The target is a monooxygenase, an enzyme of the class that inserts one atom of molecular oxygen into a substrate. The site addressed here is a mostly helical surface, and the binder was a nanobody.

Target sequence: MYGLTVRWSLADAPADVEEQLRNYVHDTSLARFTGMPGLRFKTWRMRPGEWFEGTYVFATARARDDFAADFAAKAADSPGSRIIGAPPAHQETFEVVAVAEGGEGFSAGPGPALAPSDDHEH

Starting nanobody: QVQLVESGGGLVQAGGSLRLSCAASGFTASIVLTGWYRQAPGKEREFVAAIDKLFGNTYYADSVKGRFTISRDNAKNTVYLQMNSLKPEDTAVYYCAVDLMFIKPREEDMDYWGQGTQVTVSS

A model of the two together, with the target as the first chain:
Amino acid sequence: MYGLTVRWSLADAPADVEEQLRNYVHDTSLARFTGMPGLRFKTWRMRPGEWFEGTYVFATARARDDFAADFAAKAADSPGSRIIGAPPAHQETFEVVAVAEGGEGFSAGPGPALAPSDDHEH
Amino acid sequence: QVQLVESGGGLVQAGGSLRLSCAASGFTASIVLTGWYRQAPGKEREFVAAIDKLFGNTYYADSVKGRFTISRDNAKNTVYLQMNSLKPEDTAVYYCAVDLMFIKPREEDMDYWGQGTQVTVSS
């Protein structure tokens, strides 16, 4: 399987960038990649204050390479880049040697949500 | 089932006005950008206007700036193109298109297209 990681730094990002990114993922990006041809799955990952990342697992090298080239050419125009105020810090491809499904299975969809007066998680 | 439905096309005299609507249905996520494109007989399809849903940025082709206004109604999930001071060269089929990923209009990035609505401007 064929991996791609796109990572942004959050070091110089606006205040509340994490909430904005959680909302963007929840409201827009999740559905964009749900059912996408050529994609096995995507995770959105974040370490608050440090980085935000999309990690993709594609079925074929062609699907990965086509997506990666197109995204690299247009990365500044992604909503993530606009929210963060910078394009991705790096983009890399890798081999996915294996994927195992644990006993709890996969749970597609957003992470747990909190009340509006609390931090949002996705 | 995602759908884009255009309406508001028709025949109008030069100097007149029309308002096109693009109603989106069946989308589970927020649309990132809605654009209008047009194609006149014997010509390539060209960009007219776009609006992003997330930040409210608007984009216009130079040929329509000051005459056309794009706007959105999030409650109705509908984008409008107000076309004022219409000219015979505005005669075309107008297509609504949406991009689920990028906030800058690029024709090749449009994920879904409507069927088009005819606008005819008589002299």

Residues are numbered sequentially along each chain, not by an antibody scheme. The site combines the target's nonpolar and aromatic Y24, F33, F67, F71, P79 and I83 with its charged R32, D70, K74, D77 and R82. All structures and binding effects below came from computation, not experiment.

## Mutant 1: M101L

M101, in the nanobody's CDR3 loop, rested against target F33, F67 and F71. With M101L, predicted affinity worsened. The mutant could not be placed reliably on the target, so a poorer fit of branched leucine among the rings was only a possibility.

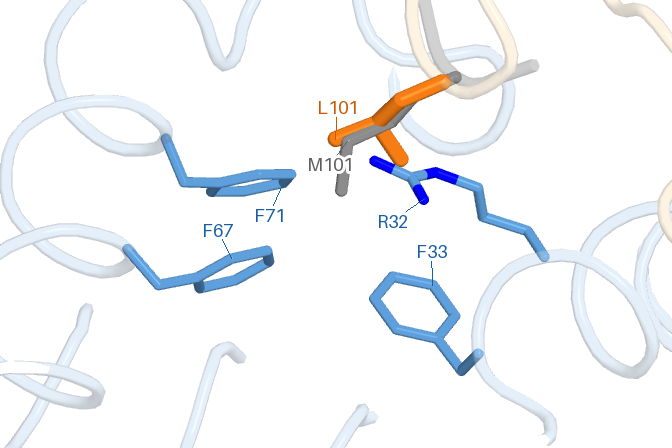
M101L beside target R32, F33, F67 and F71, with the old side chain gray, the new one orange and target residues blue. The close-ups each come from a single predicted structure, whose polar contacts are dashed; the text follows the consensus of the predictions, so the two can differ.

## Mutant 2: L54Y

L54, in CDR2, touched target Y24 and P79. Set against the current lead, still the starting design, L54Y was about equal in predicted binding. Tyrosine kept those contacts and hydrogen-bonded to target T28, but nanobody F55 lost target I83, perhaps cancelling the benefit. The mutation was not kept.

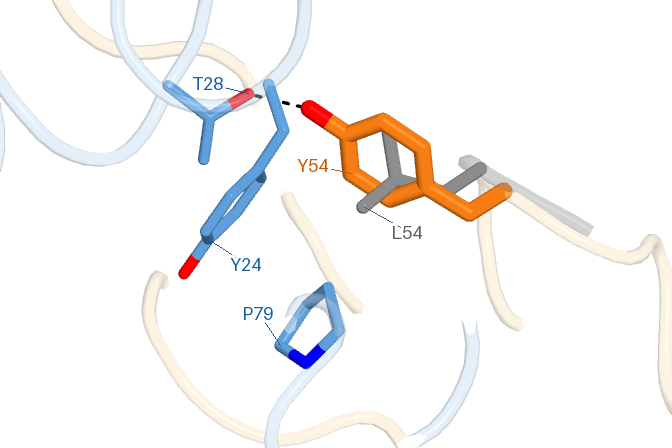
L54Y with target Y24, T28 and P79.

## Mutant 3: R106D

R106, in CDR3, lay against target K74 and formed a salt bridge with D77. R106D was a large predicted loss for binding. No dependable pose emerged, but the charge reversal probably replaced attraction to D77 with repulsion.

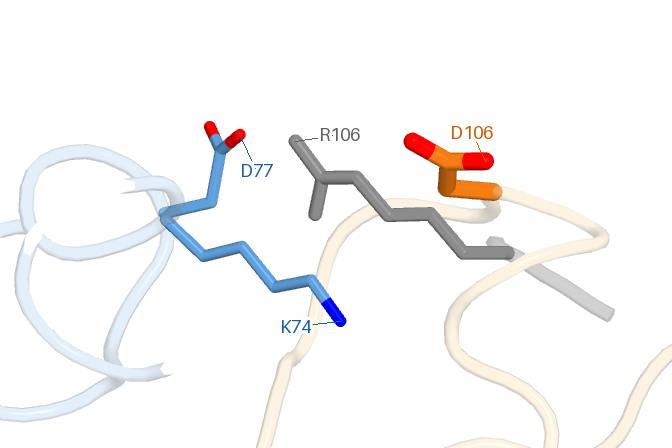
R106D with target K74 and D77.

## Mutant 4: K104R

K104, in CDR3, touched target D77. With K104R, predicted affinity improved, and this mutant became the current lead. Arginine also reached target K74, while nanobody I103 gained a backbone hydrogen bond to target R82 and S30 settled against target A31 and R32. Some other contacts were lost, so the benefit may have come from a broader reseating of the loops.

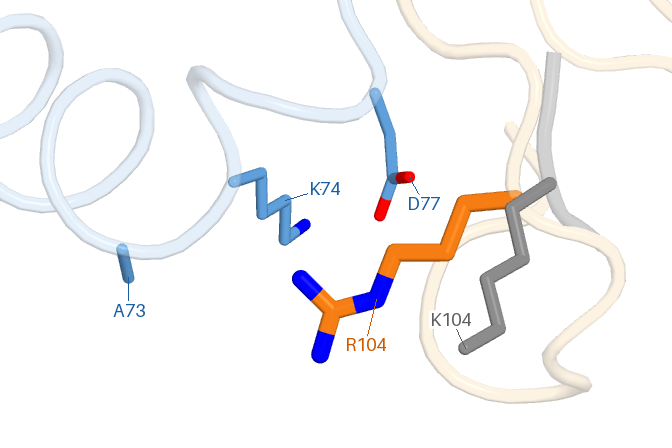
K104R with target A73, K74 and D77.

## Mutant 5: I31V+F102V+I103F

I31, in CDR1, grazed target T28. In CDR3, F102 sat among target F71, K74, D77 and S78, and I103 made backbone hydrogen bonds to D77 and R82. Compared with the current lead, the mutant's predicted binding was far inferior, and its placement was uncertain. Losing the ring at 102 was a plausible cause, though the mutations were not separated.

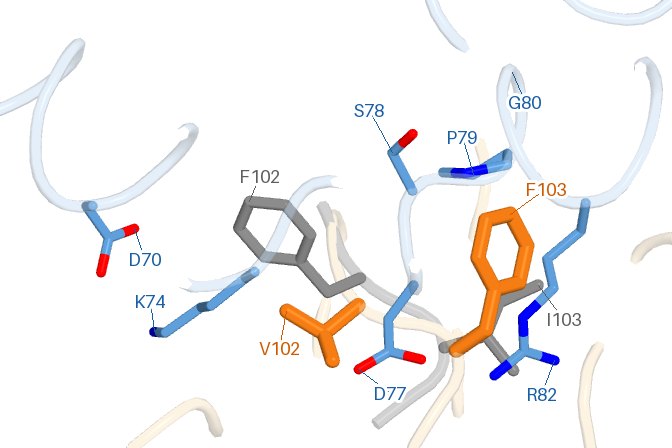
F102V and I103F, laid onto the earlier design's pose, near target K74, D77, S78, P79 and R82.

## Mutant 6: D52E+L100T+M101L

D52, in CDR2, had no consistent partner. In CDR3, L100 touched target R32, and M101 met R32, F33, F67 and F71. The combination was a predicted gain for binding and was carried forward.

The longer E52 formed a salt bridge with target R82, T100 hydrogen-bonded to target R32, and L101 kept methionine's partners. Nanobody R104 also gained a salt bridge with target D77. Since M101L alone had been unfavorable in the starting design, the new polar pairings were the likelier source of the gain.

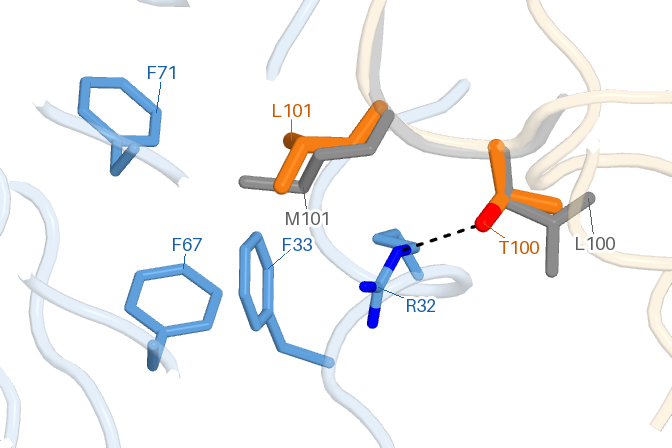
M101L and L100T with target R32, F33, F67 and F71.

## Mutant 7: L101M+I103L

L101 lay against target R32 and the phenylalanine cluster, while I103 now held only its backbone hydrogen bond to target D77. Predicted affinity improved with L101M+I103L, which became the current lead. L103 kept that bond and added packing against target P79 and R82, suggesting that leucine's shape suited this surface. Restored M101 had the same partners as L101, but may also have contributed.

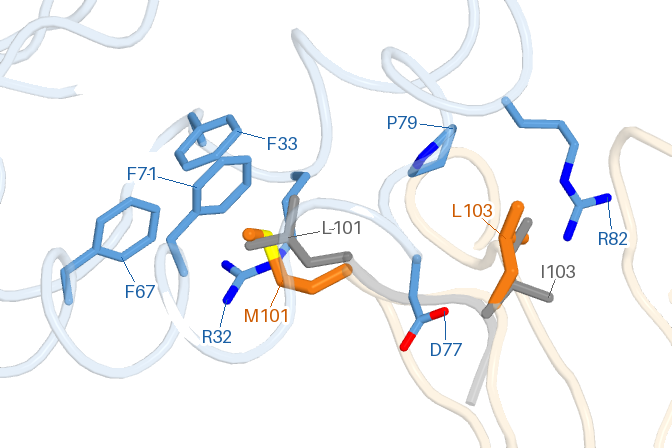
L101M and I103L with target F33, F67, F71, D77, P79 and R82.

## Mutant 8: F55L+D109E

F55, in CDR2, covered target P79, R82 and I83. D109, in CDR3, formed a salt bridge with target K74, close to the like-charged D70. Against the current lead, modelled binding was far inferior. With no trustworthy pose, the effects of removing the ring and lengthening the acid could not be told apart.

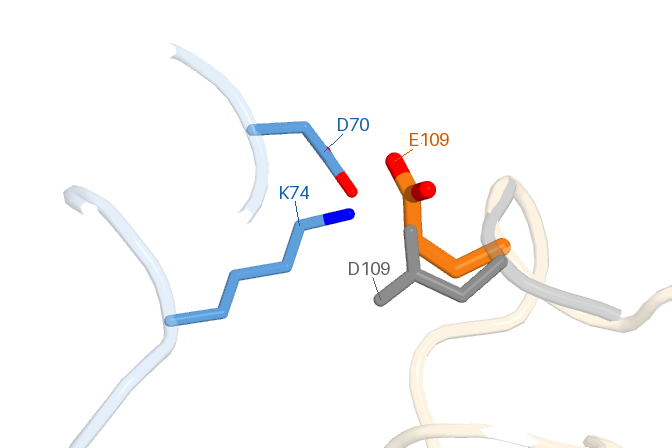
D109E with target D70 and K74.

## Mutant 9: V32W

V32, in CDR1, touched target P79. V32W was a large computed loss for binding. The complex had no well-defined arrangement, and tryptophan was probably too bulky for the space valine had filled.

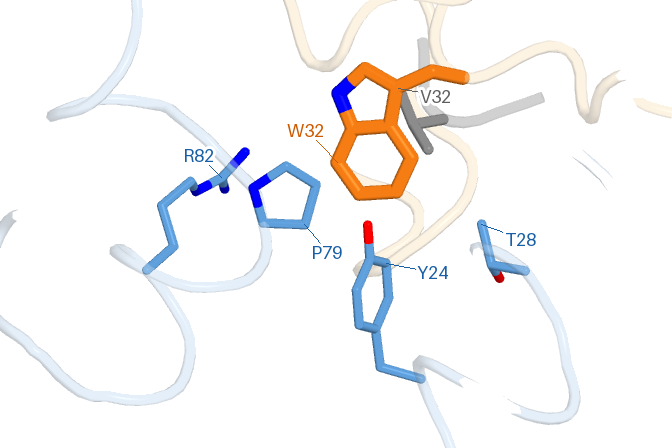
V32W with target Y24, T28, P79 and R82.

## Mutant 10: S30E+T100E+M101F

S30, in CDR1, touched target A31 and R32, T100 hydrogen-bonded to that arginine, and M101 reached the target's phenylalanine cluster. With these mutations, predicted affinity worsened sharply. E30 shifted to target T28, E100 only brushed target R32, and F101 lost target F67 and F71. Neither acid formed a salt bridge with R32, and the rigid ring seemed unable to reach where methionine had.

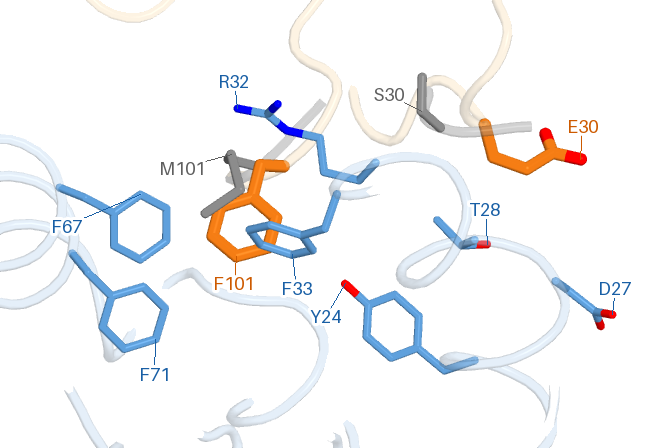
M101F and S30E with target T28, R32, F33, F67 and F71.

## Mutant 11: F55Y+D109Q

F55 rested on target P79, R82 and I83, and D109 paired with target K74. Beside the current lead, this mutant was predicted to bind far less well, and no reliable pose was found. Glutamine removed the charge needed for the salt bridge, and tyrosine may have brought a hydroxyl into nonpolar surroundings. Either could have mattered.

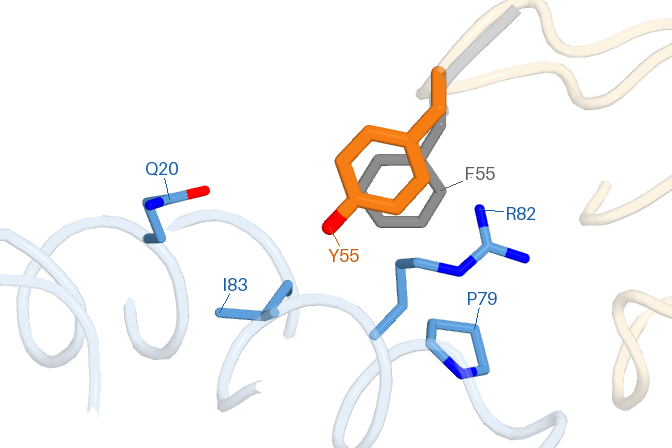
F55Y, laid onto the earlier design's pose, near target Q20, P79, R82 and I83.

## Mutant 12: T100R+D109E

T100 hydrogen-bonded to target R32, and D109 bridged to target K74. T100R+D109E was a predicted loss for binding. E109 kept aspartate's contacts. R100 hydrogen-bonded to the backbone of target A31 but placed a positive charge beside R32, making repulsion a plausible explanation.

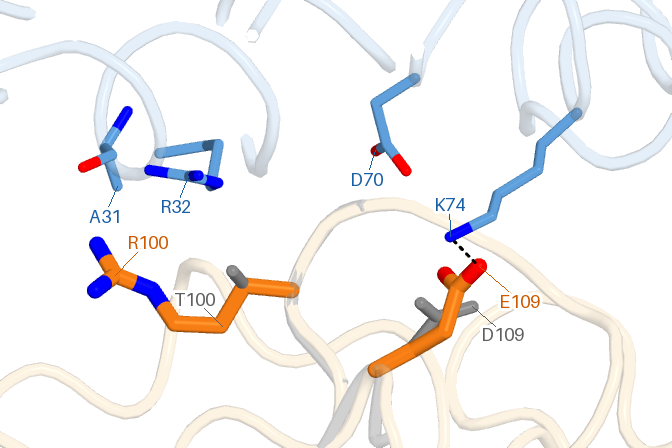
D109E and T100R with target A31, R32, D70 and K74.

## Mutant 13: S30T+F102H

S30 met target A31 and R32, while F102 contacted target F71, K74, D77 and S78. With S30T+F102H, computed affinity worsened greatly. T30 kept serine's partners. H102 hydrogen-bonded to target D70 and still touched K74, but both it and nanobody M101 lost target F71. The new bond apparently could not repay the lost packing.

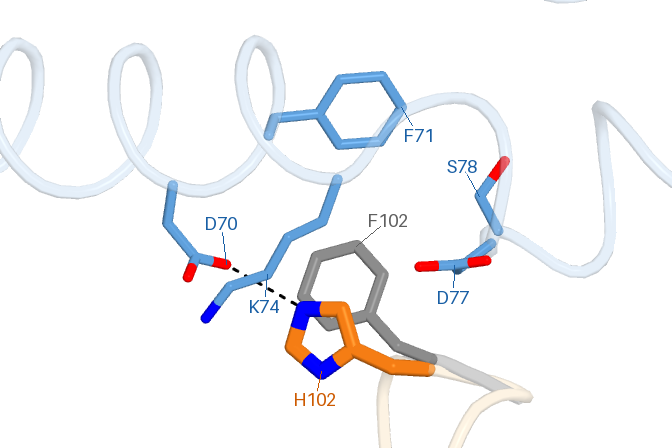
F102H with target D70, F71, K74, D77 and S78.

## Mutant 14: N57G+F102Y

N57, in CDR2, skimmed target R82, and F102 lay among target F71, K74, D77 and S78. Set against the current lead, the mutant was superior in predicted binding and replaced it. Y102 hydrogen-bonded to target D70 while staying against F71, K74 and D77, and nanobody T100 gained a backbone hydrogen bond to target R32. Tyrosine probably helped by adding a polar bond without surrendering the aromatic contact. G57 had no steady partner, though an indirect effect remained possible.

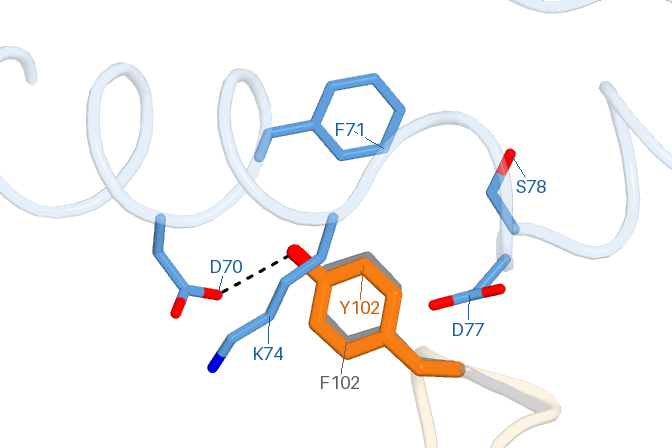
F102Y with target D70, F71, K74, D77 and S78.

## Mutant 15: L54H+Y102H

L54 touched target Y24 and P79, and Y102 engaged target D70, F71, K74 and D77. The pair was a large predicted loss for binding. H54 traded its partners for a hydrogen bond to target T28. H102 retained the bond to target D70, but again both it and M101 lost target F71, suggesting that hydrogen bonds were poor substitutes for packing here.

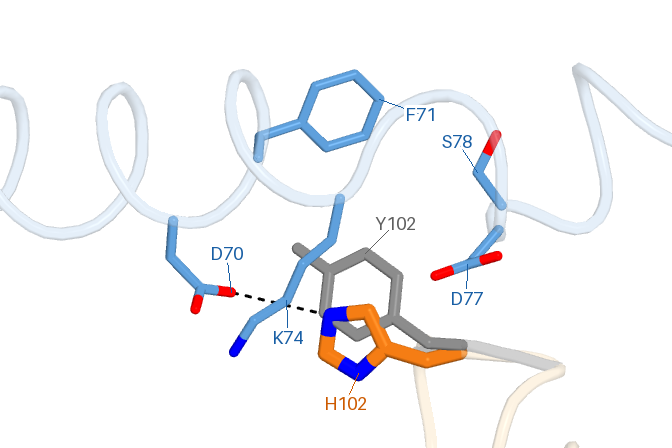
Y102H with target D70, F71, K74, D77 and S78.

## What the target wants

The best design was mutant 14, which carried D52E+N57G+L100T+F102Y+I103L+K104R. It had a confidently modelled interface and was predicted to bind far better than the starting nanobody.

Final sequence: QVQLVESGGGLVQAGGSLRLSCAASGFTASIVLTGWYRQAPGKEREFVAAIEKLFGGTYYADSVKGRFTISRDNAKNTVYLQMNSLKPEDTAVYYCAVDTMYLRPREEDMDYWGQGTQVTVSS

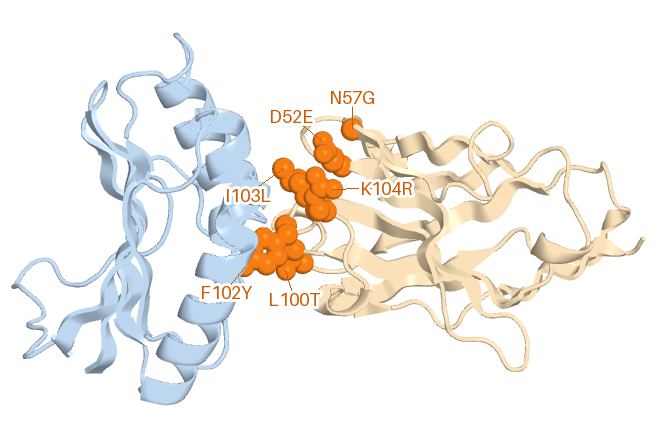
The final complex, with the target pale blue, the nanobody pale orange and side chains that differ from the start as orange spheres.

The predictions favored an interface centered on CDR3: flexible methionine at 101 against the target's phenylalanines, tyrosine at 102 spanning target F71 and D70, and leucine at 103 against target P79 and R82, with its backbone bonded to D77. Nanobody V32, L54 and F55 supplied nonpolar cover around target P79.

Around this core, they favored complementary polar groups: E52 for target R82, T100 for target R32, R104 and R106 for target D77, and D109 for target K74. They disfavored great bulk at nanobody position 32 and an acid at 106. On evidence from combined mutations only, they also disfavored histidine at 102, phenylalanine at 101, either charge at 100, and replacing F55 and D109. New hydrogen bonds looked most useful when the existing packing survived.